Target, the molybdopterin synthase sulfur carrier subunit from Planctomycetia: MTGSGTVTVLFFAAARDAAGTAQLQLPVPEKVTLAQIQQQVLRHAGGLQPLQSLLLWAVNNQYALPATTVQPGDTVACFPPVSGG

Starting binder, a 93-residue minibinder: SSFLEEAFRKLQRAKGDRRKLRSVLEEFRGEAERLIDRLGPSLSEEVRRQLDRIFRQMDDLLRRLDSSDPERVADEVIVQMFTFQRILQEALQ

The two are predicted to dock like this:
Amino acid sequence: MTGSGTVTVLFFAAARDAAGTAQLQLPVPEKVTLAQIQQQVLRHAGGLQPLQSLLLWAVNNQYALPATTVQPGDTVACFPPVSGG
Amino acid sequence: SSFLEEAFRKLQRAKGDRRKLRSVLEEFRGEAERLIDRLGPSLSEEVRRQLDRIFRQMDDLLRRLDSSDPERVADEVIVQMFTFQRILQEALQ
């Protein structure tokens, strides 16, 4: 079991500015969905809430959708869209 | 591993070094263009327009690299790389 108990969330560009940090460690003791990670991130980094509907996400460097499984030791990326942002 | 995974790793190691960022971006740009040329017949006109915009944004980042904050450029490069991946995933479903 690699990275037991945490997921690393990385923020890029406008998402980094809004989050106020480049990264966040989330306690995730067992497998969850990306949707659940998104809600935890918005709670911990409330500055992201105005961007919520625009944010895009990746898991382990793969662009991902909310149903994607996330487990302890995974890396999640949070970033804005390229255009219209 | 794909050239995308290698590019992500190289970007993380670059840590604001302009020479390393330029190298990663140029390498990614070339690899991405070769992939698009190989896939050409299977890509719709809309997908090609989206990818052309990615390439234009990367060329603009290369032009601005020496006059811009390298950490902000690195963030924008990573966003472009994820966007490229997203476009291809949706196109090749």
């Amino acid at each position: 079991m690699t990275g037991s108990g945490t997921v690393t969330v990385l923020f890029f560009a406008a998402a980094r500015d809004a989050a106020g940090t480049a990264q966040l460690q989330l306690p995730v003791p067992e497998k969850v969905t990306l949707a659940q990670i998104q809600q935890q991130v918005l709670r911990h980094a409330g500055g992201l809430q105005p961007l919520q509907s625009l944010l895009l996400w990746a898991v382990n460097n793969q662009y991902a959708l909310p149903a994607t499984t996330v487990q302890p030791g995974d890396t999640v990326a949070c970033f804005p869209p390229v255009s219209g942002g | 591993s794909s050239f995308l995974e290698e590019a992500f790793r190289k970007l993380q190691r670059a840590k604001g070094d302009r020479r390393k960022l330029r190298s990663v971006l140029e390498e990614f740009r070339g690899e991405a263009e070769r992939l698009i040329d190989r896939l050409g017949p299977s890509l719709s006109e809309e997908v090609r327009r989206q990818l052309d915009r990615i390439f234009r944004q990367m060329d603009d980042l290369l032009r601005r690299l020496d006059s811009s904050d390298p950490e902000r450029v690195a963030d924008e490069v990573i966003v472009q790389m994820f966007t490229f991946q997203r476009i291809l995933q949706e196109a090749l479903q």

The site combines the target's strand residues F12, L56, A58, A77 and F79, helical R16 and D17, and loop residues including A13, N61 to Y63 and the tail around V82. The binder meets it mainly with helix 4. All structures and outcomes here are computed, not measured. Mutations are always in the binder, and each mutant is built on and compared with the incumbent, the best design so far.

Start with E71D, which shortens a helix 4 glutamate that only grazes target R16. Of the two, incumbent and mutant, neither is predicted to bind better. The aspartate keeps the charge and the marginal contact, so little appears to change, and the starting design stays.

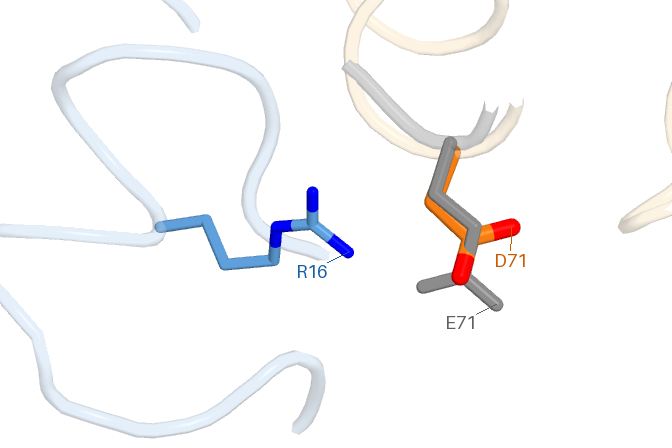
E71D beside target R16, with the old side chain in gray, the new one in orange and target residues in blue. These views use one predicted model apiece and draw its polar contacts as dashes; the text goes by what most predictions agree on, which may be fewer bonds.

F82Y+Q89Y changes two helix 4 residues. Binder F82 sits against target A58, N61, A77 and F79, while Q89 brushes target Q62 and Y63. Benchmarked against the incumbent, the mutant ranks lower for predicted binding. Y82 keeps the phenylalanine's partners and hydrogen-bonds to target N61, and Y89 rests against target Y63. A hydroxyl may be costly in a largely nonpolar patch, but either tyrosine could be responsible.

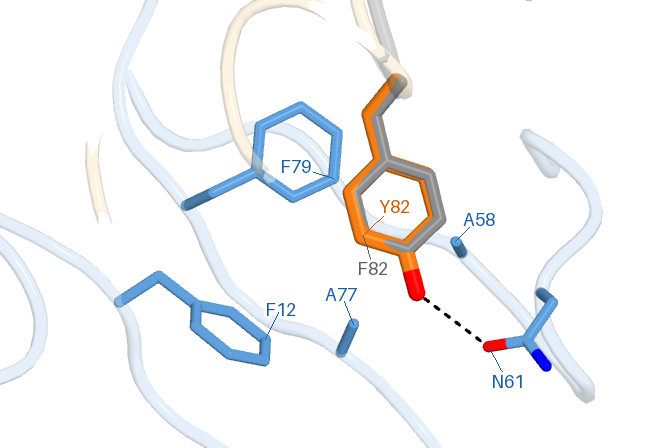
F82Y with target F12, A58, N61, A77 and F79.

I78L replaces the helix 4 isoleucine that lies against target F12. For predicted binding, it is very harmful. Leucine still touches that ring, so the contacts alone don't explain the drop. The position of the side chain's branch may matter for a close fit.

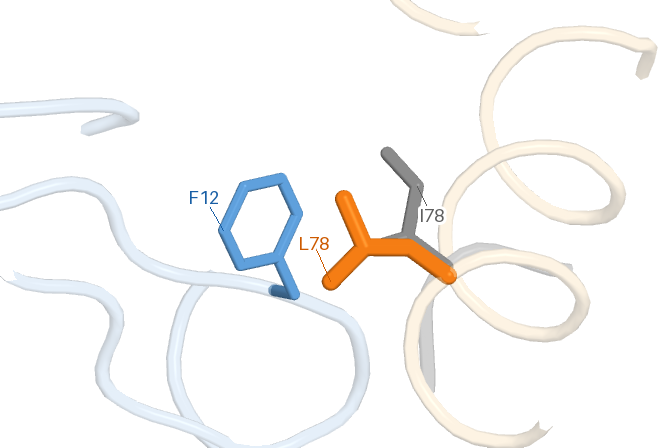
I78L next to target F12.

F82M+E90L pairs a change at the ring contacting target A58, N61, A77 and F79 with one at a helix 4 glutamate that has no lasting partner. The computed effect on binding is strongly unfavorable. M82 keeps only target A58 and F79, and L90 makes no consistent contact. Flexible methionine may fill the patch poorly, though a cost from E90L can't be excluded.

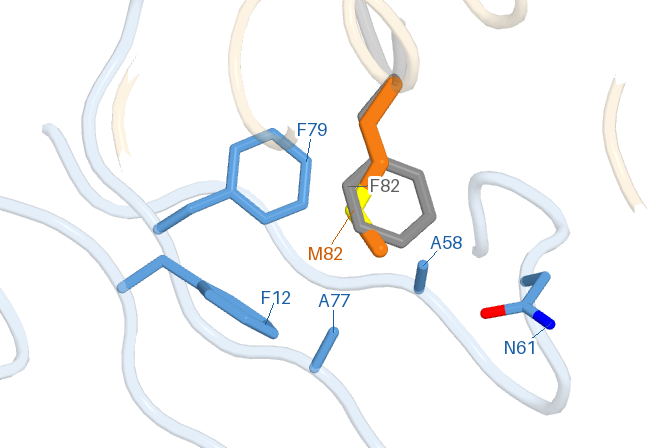
F82M among target F12, A58, N61, A77 and F79.

In Q85K+R86S, the original Q85 hydrogen-bonds to the backbone of target N61 and Y63 and touches Q62, while its helix 4 neighbor R86 leans on target Y63. This mutant is predicted to lower affinity sharply. K85 retains only the bond to target N61, S86 still touches Y63, and binder E5 gains a hydrogen bond to N61. Lysine can donate hydrogen bonds but cannot accept them as glutamine does, which may matter, although the shortening at 86 is mixed in.

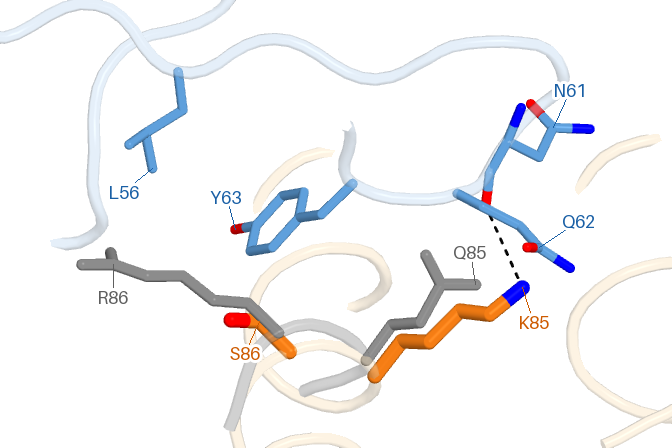
Q85K+R86S with target L56, N61, Q62 and Y63.

Consider T83V, at the helix 4 threonine touching target V82. Relative to the incumbent, modelled affinity falls steeply. The valine loses that contact and only skims target L56, while binder Q89 settles against target Y63. The two side chains are nearly the same size, so threonine's hydroxyl may help position the target's tail, though no specific hydrogen bond accounts for it.

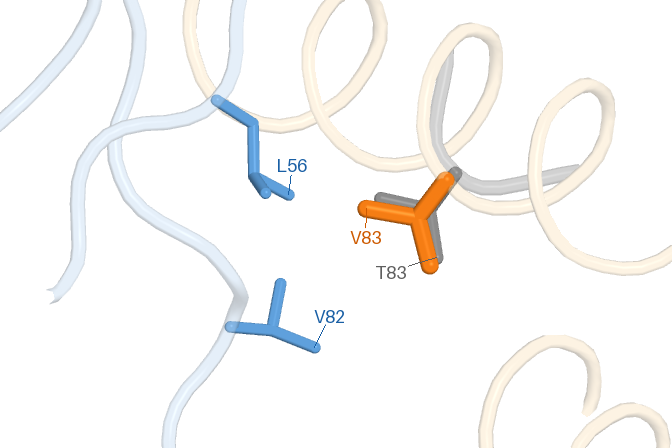
T83V with target L56 and V82.

R86M swaps the arginine on target Y63 for an uncharged chain. Of the two designs, the incumbent is the better predicted binder. Methionine keeps target Y63 and reaches L56 too, yet the extra nonpolar contact doesn't pay. Positive charge may be useful beside the tyrosine ring.

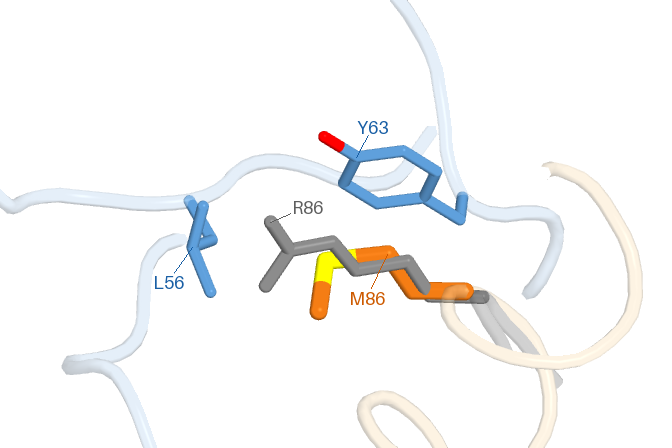
R86M beside target L56 and Y63.

R53V+F82L alters a helix 3 arginine with no regular target contact, along with the phenylalanine against target A58, N61, A77 and F79. It ranks about level with the incumbent for predicted binding and is not kept. L82 holds all those partners except A77, V53 lightly brushes target V82, S83 and G84, and binder I54 meets target V82. The mutations could each be neutral, or they could offset one another.

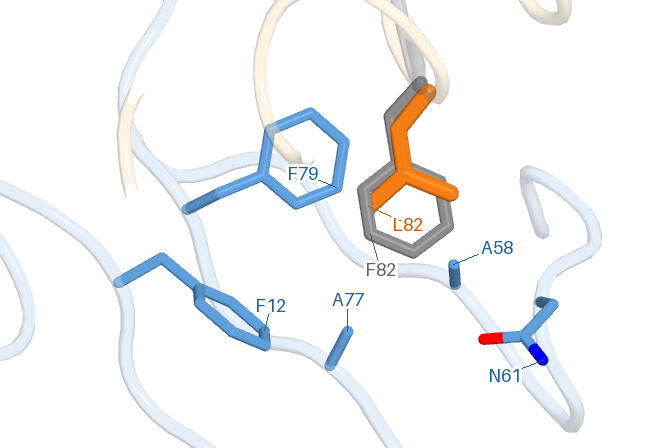
F82L, from R53V+F82L, with target F12, A58, N61, A77 and F79.

L4S+R86K changes a helix 1 leucine with no persistent target contact and the arginine resting on target Y63. For predicted binding, the pair is beneficial. K86 lies against both target L56 and Y63, and S4 grazes target N61 and Q62. Binder Q89 now touches target Y63 and hydrogen-bonds to its backbone, while Q85 loses its contact with target Q62. Lysine may combine methionine's reach with arginine's charge, but the credit belongs to the pair. Both mutations are carried forward in the new incumbent.

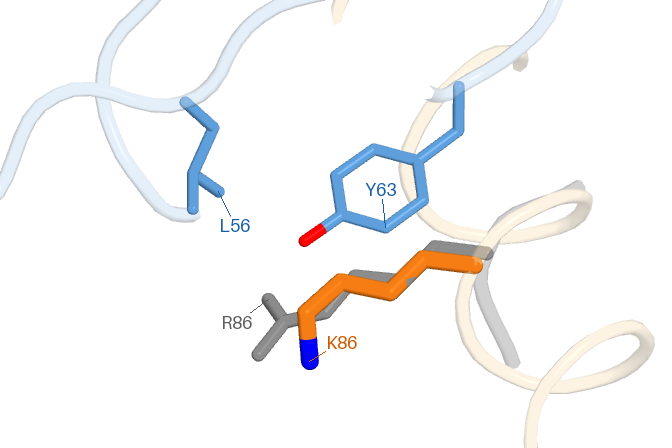
R86K with target L56 and Y63.

In Q12N+R72Q, the helix 1 glutamine being replaced just reaches target F12, and the helix 4 arginine forms a salt bridge with target D17. The modelled effect on binding is unfavorable. Neither new residue holds a target contact. Losing the salt bridge is the likelier cause, although it isn't tested separately.

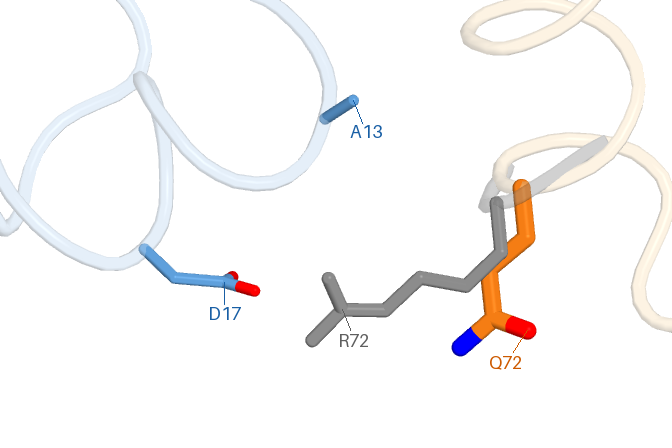
R72Q near target A13 and D17.

K86E reverses the charge of the lysine lying against target L56 and Y63. The mutant is predicted to weaken affinity greatly. Glutamate keeps target Y63 but loses L56, and binder R72 ends up near the like-charged target R16. A shorter, negative side chain seems poorly suited to this aromatic and aliphatic surface, consistent with a preference for a long, positive one.

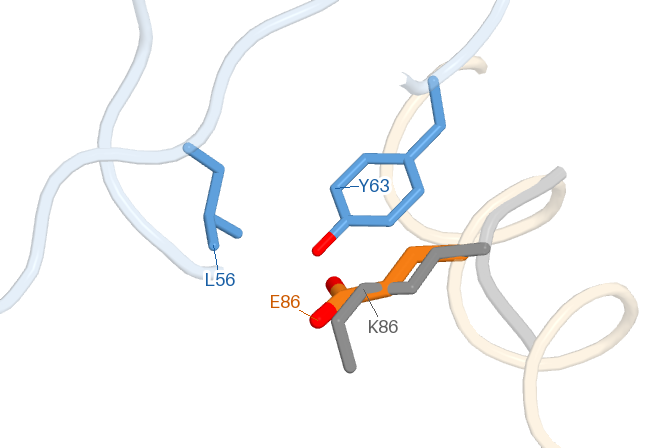
K86E next to target L56 and Y63.

Take Q89L, where the glutamine touches target Y63 and hydrogen-bonds to its backbone. Expected affinity is essentially neither raised nor lowered, so Q89 stays. Leucine gives up the bond but contacts target Y63 and L65. Elsewhere, binder E5 gains a hydrogen bond to target N61, and binder E71 loses a salt bridge it makes with target R16 in the incumbent. These gains and losses may roughly cancel.

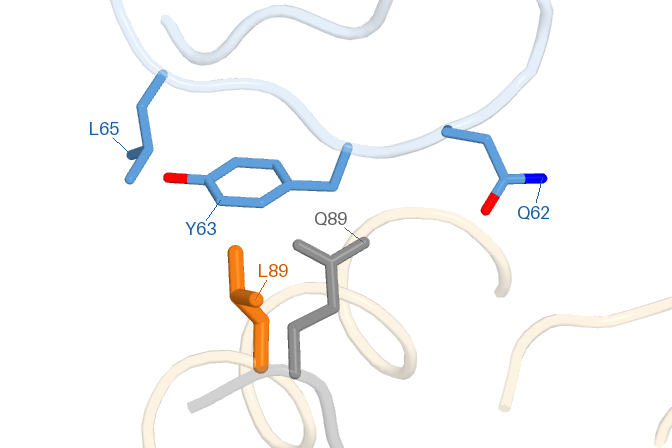
Q89L with target Q62, Y63 and L65.

Q85L puts leucine in place of the glutamine bonded to the backbone of target N61 and Y63. Between mutant and incumbent, the incumbent is by far the better predicted binder. Leucine makes only glancing contact with target N61, and a new contact between binder I54 and target V82 doesn't compensate. A hydrocarbon side chain cannot satisfy backbone polar groups, which probably explains the loss.

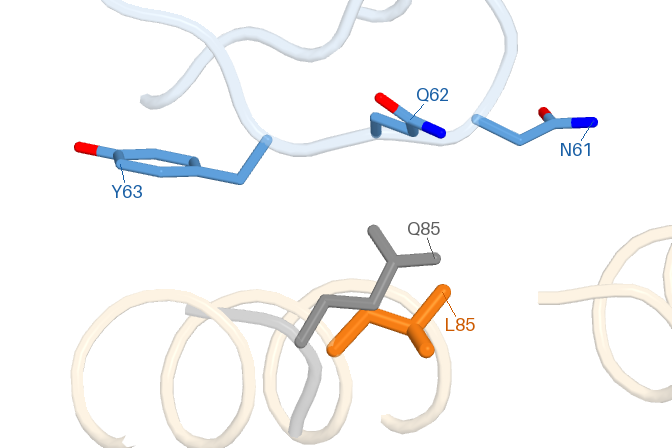
Q85L facing target N61, Q62 and Y63.

Q85W tries a large aromatic at the same backbone-bonding position. It ranks far below the incumbent for computed binding. Tryptophan finds no stable target contact, and binder Q89 no longer rests against target Y63, though binder I54 and E71 gain contacts with target V82 and R16, respectively. Taken with the lysine and leucine mutants, this suggests the loop needs glutamine's compact, polar amide.

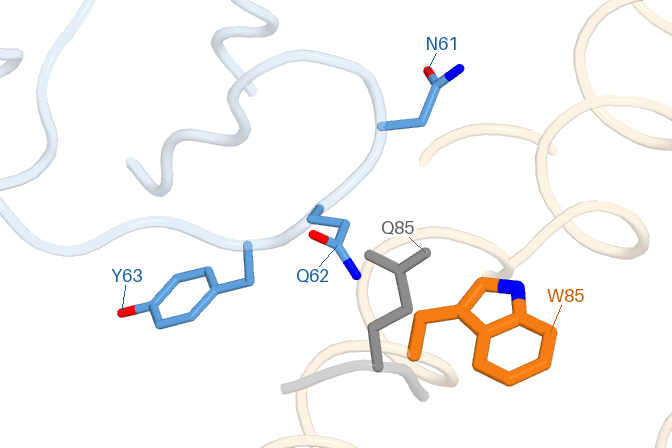
Q85W facing target N61, Q62 and Y63.

S1T adds a methyl group to the binder's first residue, which sits in a loop and faintly touches target Q62. For predicted binding, it is inconsequential, and it is not retained. Threonine makes the same faint contact, and binder Q85 regains its contact with target Q62. A conservative change at the fringe presumably has little leverage.

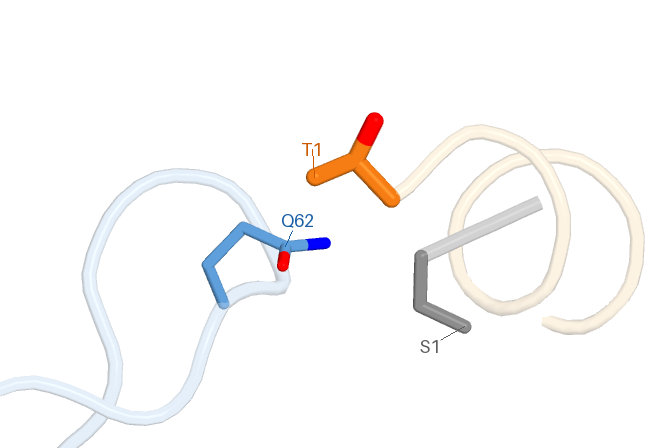
S1T near target Q62.

F82K places a charge where the phenylalanine meets target A58, N61, A77 and F79. The predicted effect on binding is severely unfavorable. The mutant cannot be placed reliably on the target, so there are no new contacts to interpret. The cost of burying a charge against a mostly nonpolar patch is a plausible reason.

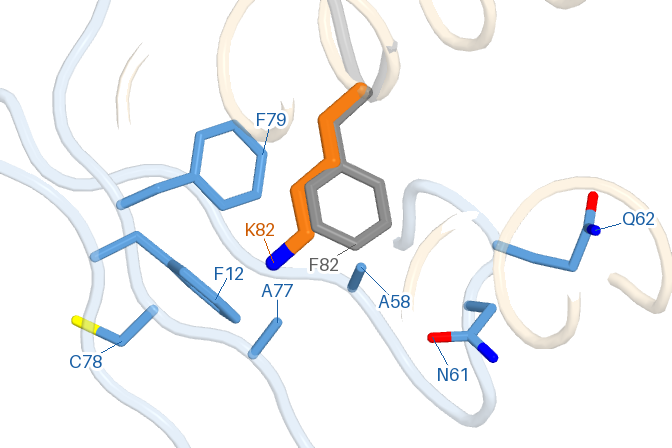
F82K laid onto the earlier design's pose, with target F12, A58, N61, Q62, A77, C78 and F79.

T83V+K86R changes the threonine against target V82 and restores arginine where lysine contacts target L56 and Y63. This mutant is predicted to be strongly affinity-lowering. R86 keeps lysine's partners, but V83 moves to target P81 and binder Q80 loses target V82. Since T83V alone was very costly on the starting design, it is the main suspect, again apparently disturbing the fit to the tail.

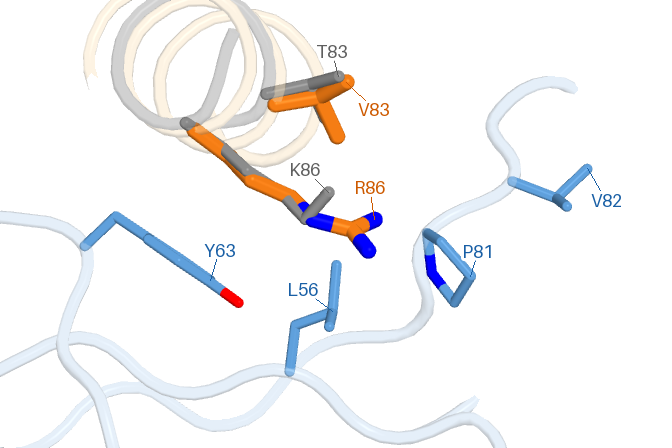
T83V+K86R with target L56, Y63, P81 and V82.

Consider F82L by itself, replacing the ring against target A58, N61, A77 and F79. Relative to the incumbent, predicted affinity is raised, and the mutation is kept. Leucine retains all those partners but A77. Binder I54 and Q57 now meet target V82 as Q80 leaves it, and binder K15 is no longer close to the like-charged target R16. A compact, branched hydrophobe may fill the patch while letting helix 3 approach the tail. The earlier tie involved R53V and lacked L4S+R86K, so either difference could explain the contrast.

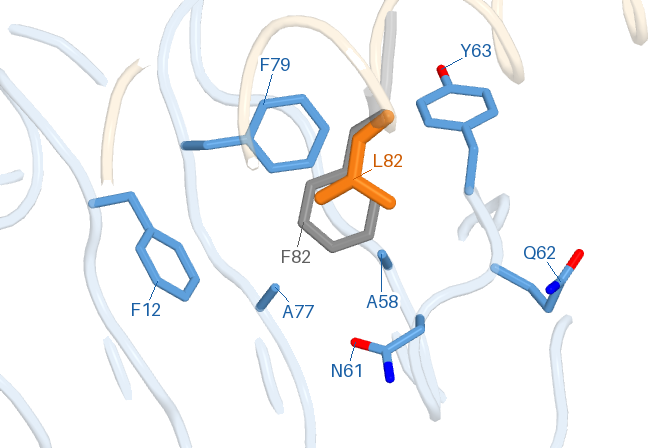
F82L with target F12, A58, N61, Q62, Y63, A77 and F79.

The best design overall is L4S+F82L+R86K, which outranks the start for predicted binding and has a confidently modelled interface.

Final binder: SSFSEEAFRKLQRAKGDRRKLRSVLEEFRGEAERLIDRLGPSLSEEVRRQLDRIFRQMDDLLRRLDSSDPERVADEVIVQMLTFQKILQEALQ

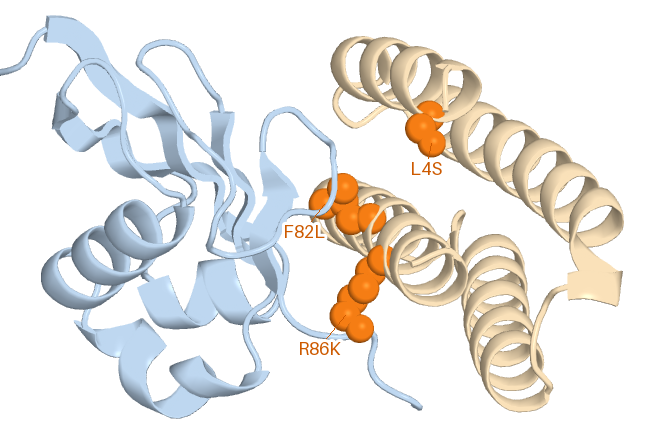
The whole final complex, with the target in pale blue, the binder in pale orange and side chains that differ from the start as orange spheres.

The predictions favor a binder whose helix 4 presents a well-fitted nonpolar center: I78 against target F12, V79 against target F79, and L82 against target A58, N61 and F79. Shape appears to count, since leucine fails at 78 but edges out phenylalanine at 82. Lysine at 82 is strongly disfavored, and methionine and tyrosine there also lose, though only tested alongside other mutations.

Around that center, they favor Q85 bonding to the backbone of target N61 and Y63, threonine rather than valine at 83 beside target V82, and a long, positive side chain at 86, with lysine in the best design. Avoid leucine or tryptophan at 85 and an acid at 86. Binder R72 looks worth keeping for its salt bridge to target D17. Binder D75, which pairs with target R16 and bonds to the backbone of A13, is never varied, nor are V79 and the supporting F8, I54 and Q57, so their roles rest on modelled contacts alone. Binder positions 1, 71 and 89 have some latitude, with threonine, aspartate and leucine, respectively, leaving predicted binding about the same.